# Reading the interface of a minibinder to a SWIM-type domain protein

The target is a SWIM-type domain-containing protein from Culicinae mosquitoes, and the sequence used here may be just one domain of it.

Target sequence: MEKVSVSLGQVLDYVGDSVRPLREGQNVFDSGHIVCIGYNQKTPDYLRLAAYVLQSSHPSDIPHELELKIGTDYRKWLLKCSCKAGTARCKHIVACLLHLCQ

The starting design is a minibinder of 91 residues: MRIEVTKLSQTLRRDARGRLYYVYVYRVLLSEPNLAKIVRIAMGLYADFTSRGFKPRTDFILGRELEVEVKVPYEDRGVDVEAIIRRIANQ

Computed backbone of the complex, before any changes:
């Protein structure tokens, strides 16, 4: 099975002018807080992924659940996280995107 | 349901500080799709491996396959990584 991949350029375009989500996302990724990530649906137009990321302040709590709908056009990505930030370019979402660049 | 565990590789590496560690890669394959089971296995492996000081990474595909990578310090090379994976997968 081929792994999903995302270019770093797409991640930078997605986060736009905000450095903090990128920096914090890199920290989440480097710390190994992504428990698992993978896709559970594939269509011609996109992949639907699920991911589970530790809560930084409460690592013993249930991990944050993420849903990532990713296609070739980053402007049509639908990225959601169960944390307070939700869909607002949160560090957990960015960490998962960086994982997919590897 | 049948669960197949396959060792894909075991590679000796050296970190930036010169410390040796093994990187194990396994595949866990379910006979039929079950995303809830895949996630439960991944969470169980994460909890067990991190409690030992190991560094796991798991990716899943279509609710059937889990690719497990775990970095194990050289001093812990006697730990039976495969047995841990089989035990957690079959819970």
């Amino acid at each position: 099975m081929e792994k999903v991949s995302v270019s770093l350029g797409q991640v930078l375009d997605y986060v736009g002018d905000s450095v903090r989500p990128l920096r914090e996302g890199q920290n989440v990724f480097d710390s190994g807080h992504i428990v698992c990530i993978g896709y559970n649906q594939k269509t011609p137009d996109y992949l639907r992924l699920a991911a589970y990321v530790l809560q930084s302040s409460h690592p013993s709590d249930i991990p944050h659940e993420l849903e990532l709908k990713i296609g070739t056009d980053y402007r049509k990505w639908l990225l959601k996280c169960s944390c307070k930030a939700g869909t607002a370019r949160c560090k957990h979402i960015v960490a998962c995107l960086l994982h997919l660049c590897q | 349901m049948r669960i197949e565990v396959t060792k894909l590789s075991q590679t000796l590496r050296r970190d930036a500080r010169g410390r040796l560690y093994y990187v194990y890669v396994y595949r866990v394959l379910l006979s039929e799709p079950n995303l809830a089971k895949i996630v439960r296995i991944a969470m169980g492996l994460y909890a067990d491996f991190t409690s030992r000081g190991f560094k796991p990474r798991t990716d899943f595909i279509l609710g059937r396959e889990l690719e497990v990578e775990v970095k194990v310090p050289y001093e812990d090379r006697g730990v039976d990584v495969e047995a841990i994976i089989r035990r957690i997968a079959n819970q």

The site centres on a target strand running from V35 to Y39, with A50, Y52 and L54 extending a largely nonpolar surface beside it. The target's M1, K3 and H99 also border the site. The binder pairs its third strand with the target strand through backbone hydrogen bonds and lays its first helix over the nonpolar surface.

All structures and binding effects here are computed, not measured. Each step makes one substitution in the running best, which at first is the starting design.

## The third strand and the loop after it

Step 1. Is the F60N variant predicted to bind more tightly or more loosely than the running best?

Result: More loosely, so F60 stays. On the binder's third strand, F60 rests against target C36, I37, G38 and A50 while its backbone pairs with I37 and Y39. The asparagine variant cannot be placed reliably on the target. A small polar amide is probably a poor cover for this nonpolar patch.

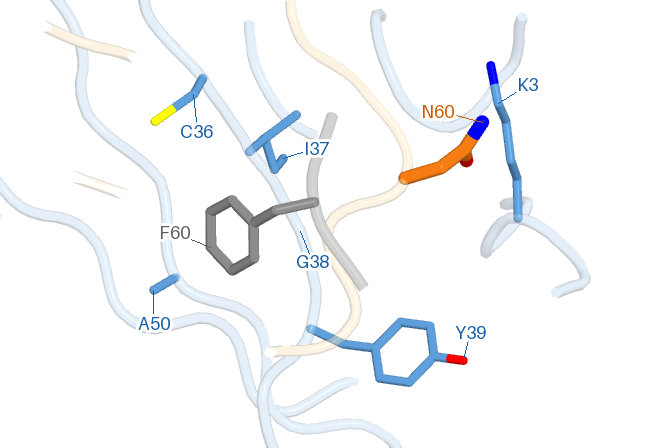
F60N laid onto the earlier design's pose near target C36 to Y39 and A50, with the old side chain gray, the new one orange and target residues blue. The close-ups each come from a single predicted structure, whose polar contacts are dashed; the text counts only contacts that most of the models share.

Step 2. Does R57T improve predicted binding?

Result: No, it is roughly neutral, and R57 stays. The binder's arginine leans on target H99 and hydrogen-bonds to it, whereas threonine only grazes it. An exposed hydrogen bond competes with water, which may be why losing this one costs so little.

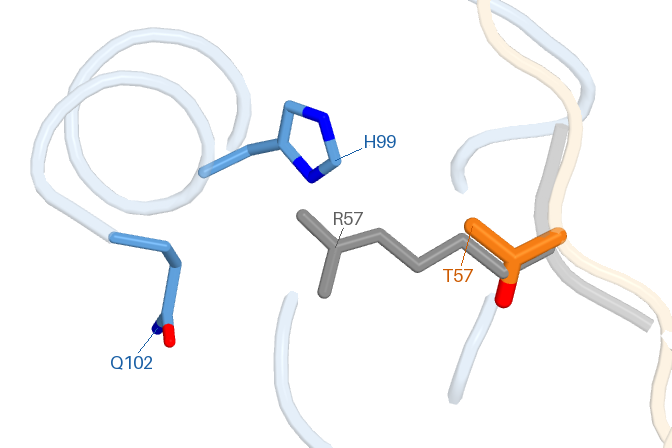
R57T beside target H99 and Q102.

Step 3. Can you make T58M without worrying about losing binding?

Result: Yes, predicted binding improves greatly, and T58M enters the running best. Threonine's hydrogen bond to the backbone of target V35 gives way to methionine's contact with target C36, and the backbone pairing with I37 holds. Binder R57 gains a bond to the backbone of target H99, though it also sits near the like charge of target K3. A flexible, nonpolar side chain may simply fit this surface better.

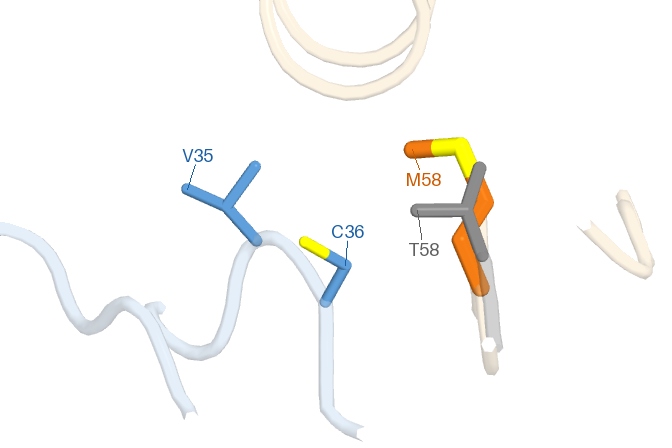
T58M beside target V35 and C36.

Step 4. Does L62H tighten or loosen modelled binding?

Result: It loosens it sharply, so L62 stays. In the running best, this binder loop residue touches target M1, Y39 and N40. Histidine keeps the backbone bond and the contact with Y39 but loses the others. Its polar ring may be less suited than leucine to lying against the target's tyrosine.

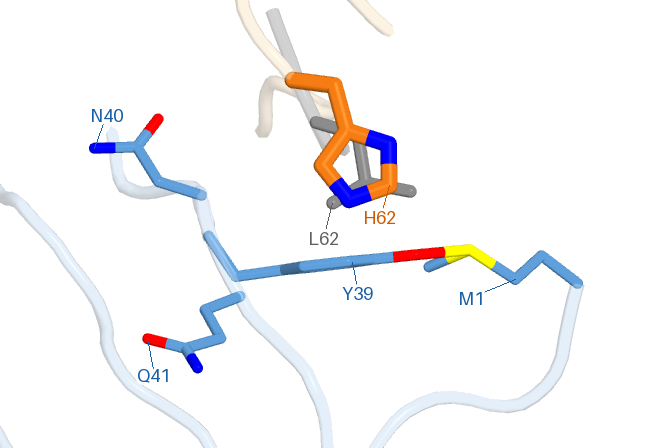
L62H with target M1, Y39, N40 and Q41.

Step 5. Does F60I improve binding to the target?

Result: No, predicted binding is far worse, and F60 is kept. Isoleucine preserves the backbone pairing and still meets target C36, I37 and G38, but it misses A50 and Y52, both of which the ring reaches in the running best. Binder R57 and L62 also lose contacts. Being nonpolar seems insufficient here without the ring's reach and shape.

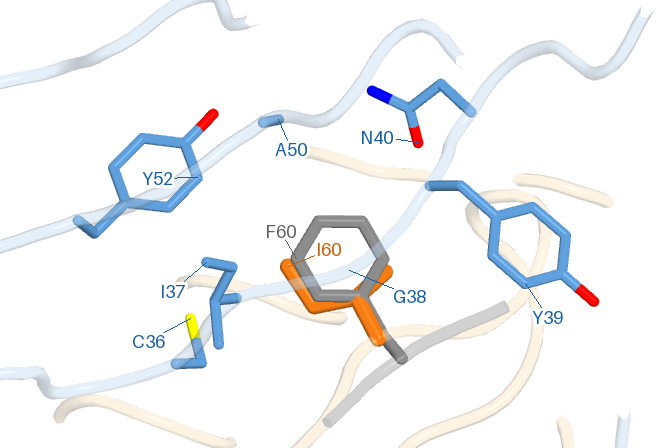
F60I with target C36 to N40, A50 and Y52.

Step 6. Is L62R a safe substitution for binding?

Result: No, binding is expected to drop, so leucine remains. Arginine keeps the backbone bond to target Y39, touches Y39 and N40, and adds a hydrogen bond to Y39, but loses target M1. The new bond apparently does not repay the cost of putting a charge in place of a hydrocarbon.

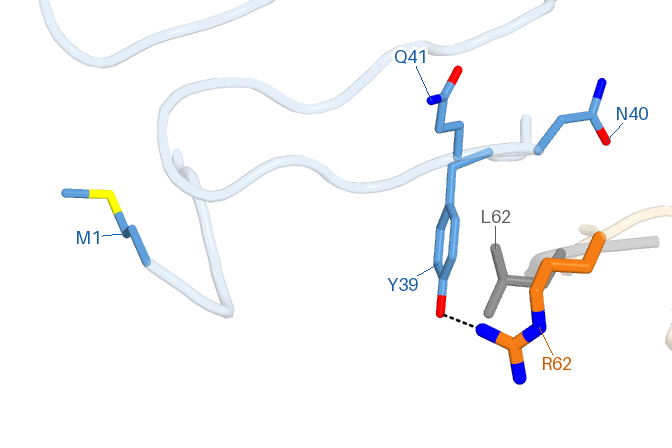
L62R near target M1, Y39, N40 and Q41.

## The strand pairing and the first helix

Step 7. Would the D59S variant bind more tightly or more loosely?

Result: Much more loosely in the prediction, so D59 stays. This aspartate on the binder's third strand lies against target K3 and hydrogen-bonds to target H99. Serine does neither and only brushes target I37. Binder E67 loses its salt bridge to K3, and binder R57 its bond to the H99 backbone, suggesting that the aspartate supports a small polar network.

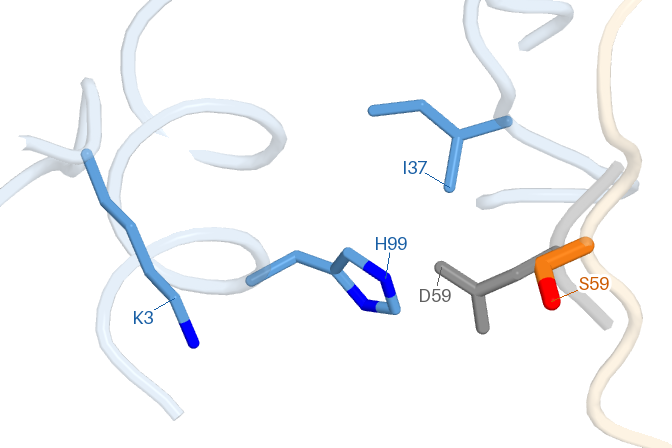
D59S with target K3, I37 and H99.

Step 8. Does V39L strengthen predicted binding?

Result: No, it makes little difference, and V39 is retained. From the binder's first helix, either side chain rests on target Y52, so there seems to be room for an extra carbon but no reward for it. Binder M58 loses contact with target C36 at no evident cost, which cautions against crediting that contact alone for the gain from T58M.

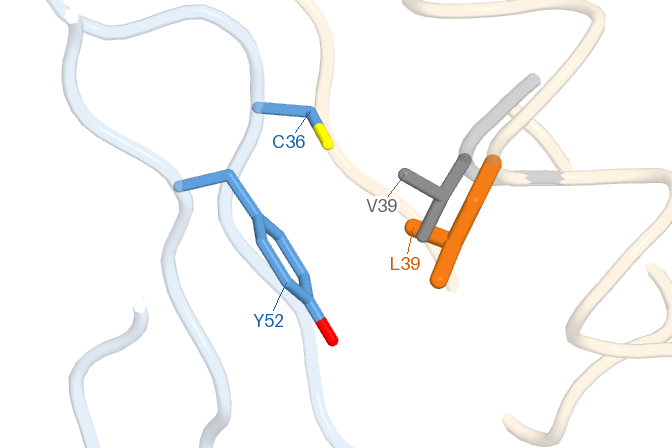
V39L beside target C36 and Y52.

Step 9. Can you introduce D59N and count on keeping binding?

Result: No, predicted binding falls steeply, and D59 is kept. Asparagine has nearly the same shape and still hydrogen-bonds to target H99, but it is uncharged. It loses the contact with target K3, and the salt bridge from binder E67 to K3 goes too. The aspartate's value therefore probably lies in its charge more than in the H99 bond alone.

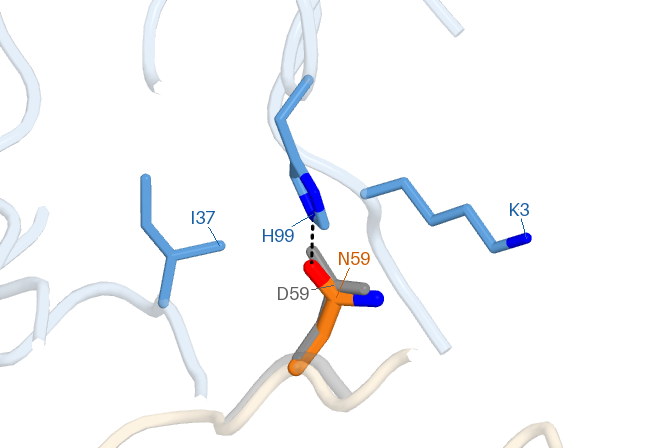
D59N near target K3, I37 and H99.

Step 10. Is M58Y expected to tighten the binder's hold or loosen it?

Result: To loosen it greatly, so M58 stays. Methionine lies against target C36 while its backbone pairs with I37. The tyrosine variant yields no trustworthy bound structure, so its contacts are unknown. A bulky, rigid ring may not fit where threonine and methionine both do.

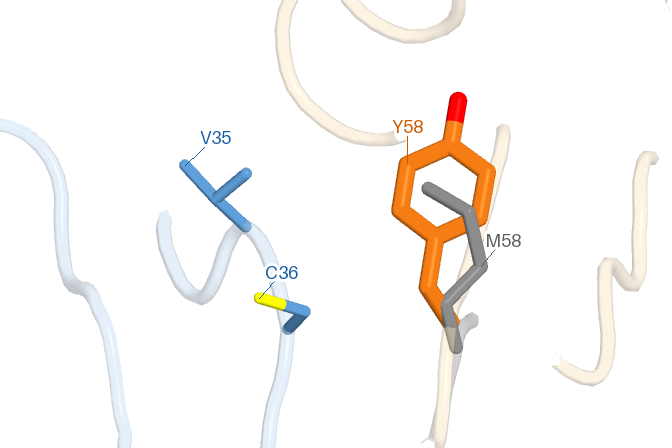
M58Y beside target V35 and C36.

Step 11. Does D59Q improve binding?

Result: No, computed binding is much worse, and aspartate remains. Glutamine only skims target I37 and H99, without the aspartate's hydrogen bond or its contact with target K3. Binder R57 also loses its hydrogen bonds to H99. Like serine and asparagine, glutamine appears to remove the charge and offer little in return.

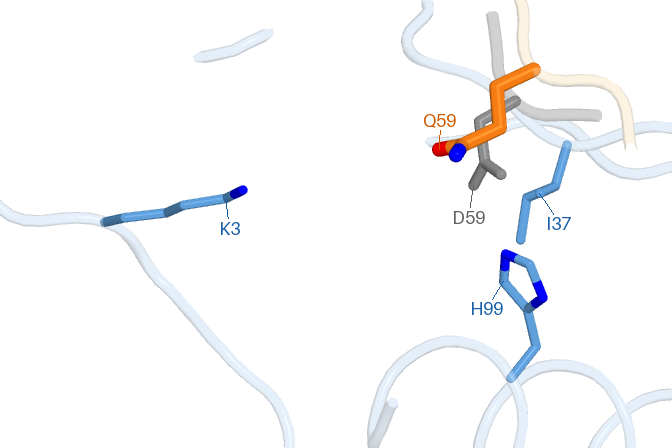
D59Q among target K3, I37 and H99.

Step 12. Can you make F60K without putting binding at risk?

Result: No, a large loss is predicted, so F60 stays. Where phenylalanine spans the target strand, A50 and Y52, lysine leaves the placement of the binder uncertain. Burying a charge on this patch is likely to be costly, and a thin chain cannot cover it as a ring does.

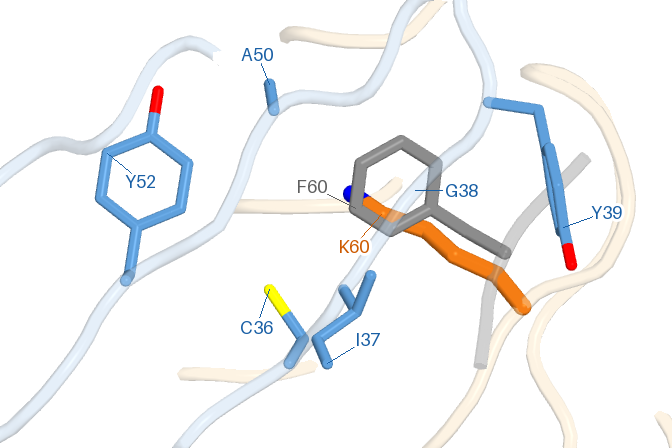
F60K with target C36 to Y39, A50 and Y52.

Step 13. Does the A42N variant bind more tightly or more loosely than the running best?

Result: Far more loosely, by prediction, and A42 is kept. This alanine on the binder's first helix sits against target C36. No dependable complex emerges with asparagine. The helix plausibly passes too close to the target to admit a larger, polar group.

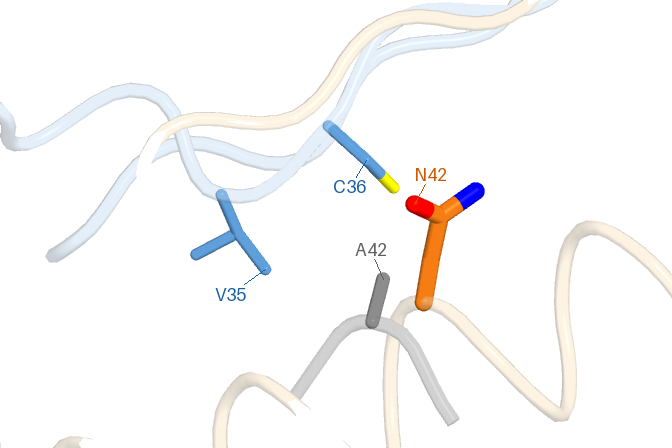
A42N beside target V35 and C36.

Step 14. Does Y46L improve predicted binding?

Result: Yes, and it joins T58M in the running best. On the binder's first helix, tyrosine touches target V35 and L54 and hydrogen-bonds to the backbone of G32. Leucine keeps the nonpolar contacts and gives up the bond, while binder M58 loses its contact with target C36. These changes do not explain the gain, though leucine may fit the two aliphatic side chains more comfortably.

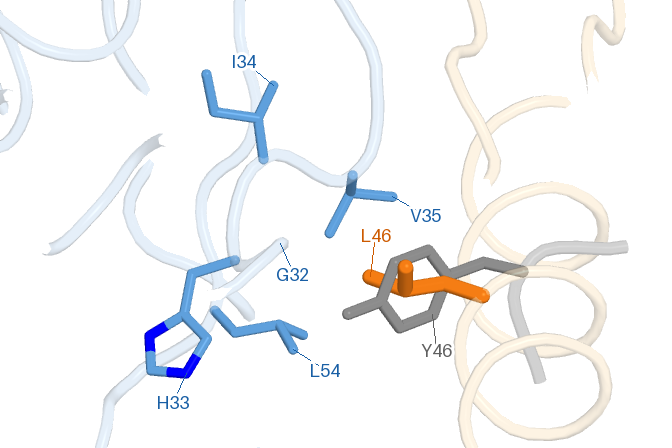
Y46L with target G32 to V35 and L54.

## Around target Y39 and M1

Step 15. Can you use L62F without losing binding?

Result: Yes, binding is predicted to hold steady, but with no gain L62 stays. Both side chains lie against target Y39 and N40, and the backbone bond to Y39 persists. Since a ring is tolerated, histidine's earlier loss more likely reflects polarity than bulk.

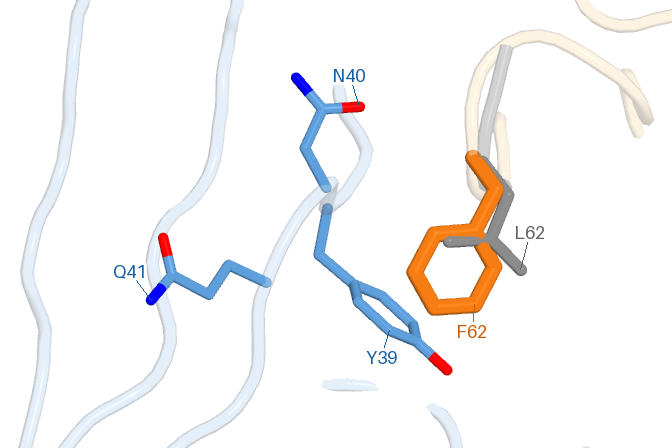
L62F beside target Y39, N40 and Q41.

Step 16. Does D59F make modelled binding tighter or looser?

Result: Neither; it is about the same, and D59 remains. The hydrogen bond to target H99 disappears, as does one from binder R57, but the ring spreads over target M1, I37, G38 and Y39. This packing may compensate for the lost polar interactions in a way that serine, asparagine and glutamine cannot, although those were tested before Y46L was added.

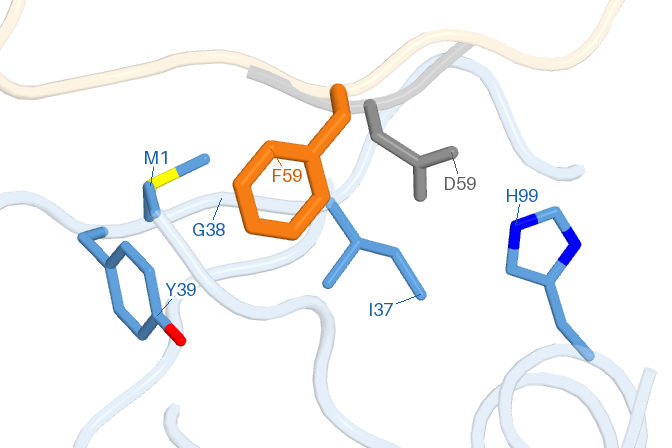
D59F with target M1, I37, G38, Y39 and H99.

Step 17. Does I61A improve binding to the target?

Result: Yes, predicted binding improves, and I61A is carried forward. In the running best, this isoleucine on the binder's third strand touches target Y39, whereas alanine touches both Y39 and M1. Binder E65 and E67 also gain contact with M1, while binder L62 loses target N40. The smaller side chain may let the target's N-terminus settle closer.

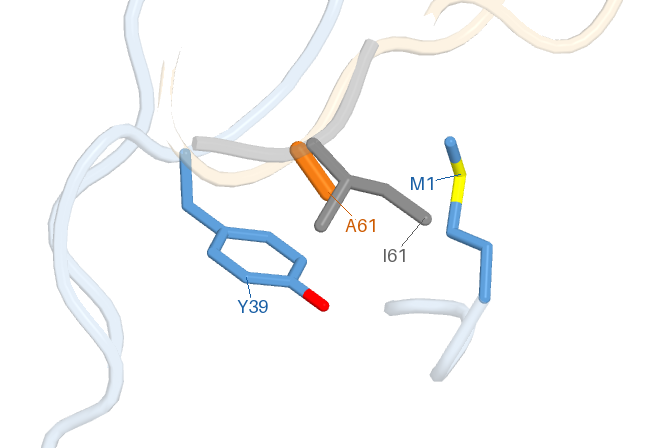
I61A beside target M1 and Y39.

Step 18. Is L62V safe to make as far as binding goes?

Result: Yes, predicted binding stays level, so L62 is retained. Valine keeps the backbone bond to target Y39 but gives up leucine's packing against Y39 and Q41, while binder D59 gains contact with target K3. The exact packing here seems to matter less than avoiding a polar side chain.

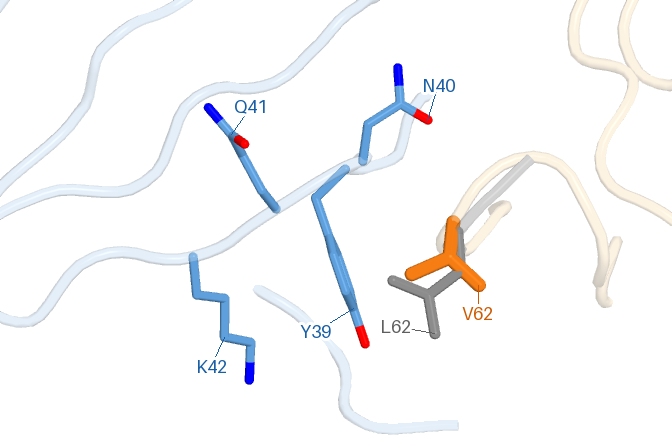
L62V near target Y39 to K42.

## The whole interface

The best design overall carries T58M, Y46L and I61A. It is predicted to bind far better than the start, and its interface is modelled with confidence.

Final sequence: MRIEVTKLSQTLRRDARGRLYYVYVYRVLLSEPNLAKIVRIAMGLLADFTSRGFKPRMDFALGRELEVEVKVPYEDRGVDVEAIIRRIANQ

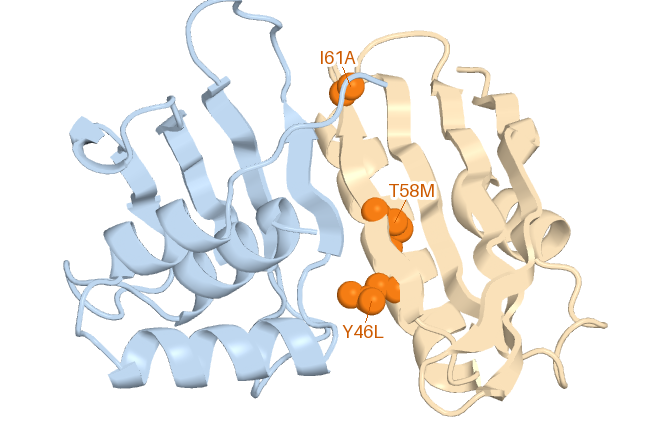
The final complex, with the target pale blue, the binder pale orange and the side chains changed by T58M, Y46L and I61A as orange spheres.

The predictions favor a binder that pairs its backbone with target I37 and Y39 through positions 58, 60 and 62. Along that stretch they prefer flexible methionine at 58 to threonine or tyrosine, phenylalanine at 60 to reach target A50 and Y52, and small alanine at 61 beside target M1. Binder position 62 accepts leucine, phenylalanine or valine, while 59 does best with an aspartate near target K3 and H99 or a phenylalanine that packs instead. Binder position 57 tolerates threonine in place of arginine.

On the binder's helix, the predictions favor valine or leucine at 39 against target Y52, alanine at 42 against target C36, and leucine at 46 against target V35 and L54. The binder choices they argue against are asparagine at 42, tyrosine at 58, neutral polar side chains at 59, smaller or charged replacements for the ring at 60, and histidine or arginine at 62.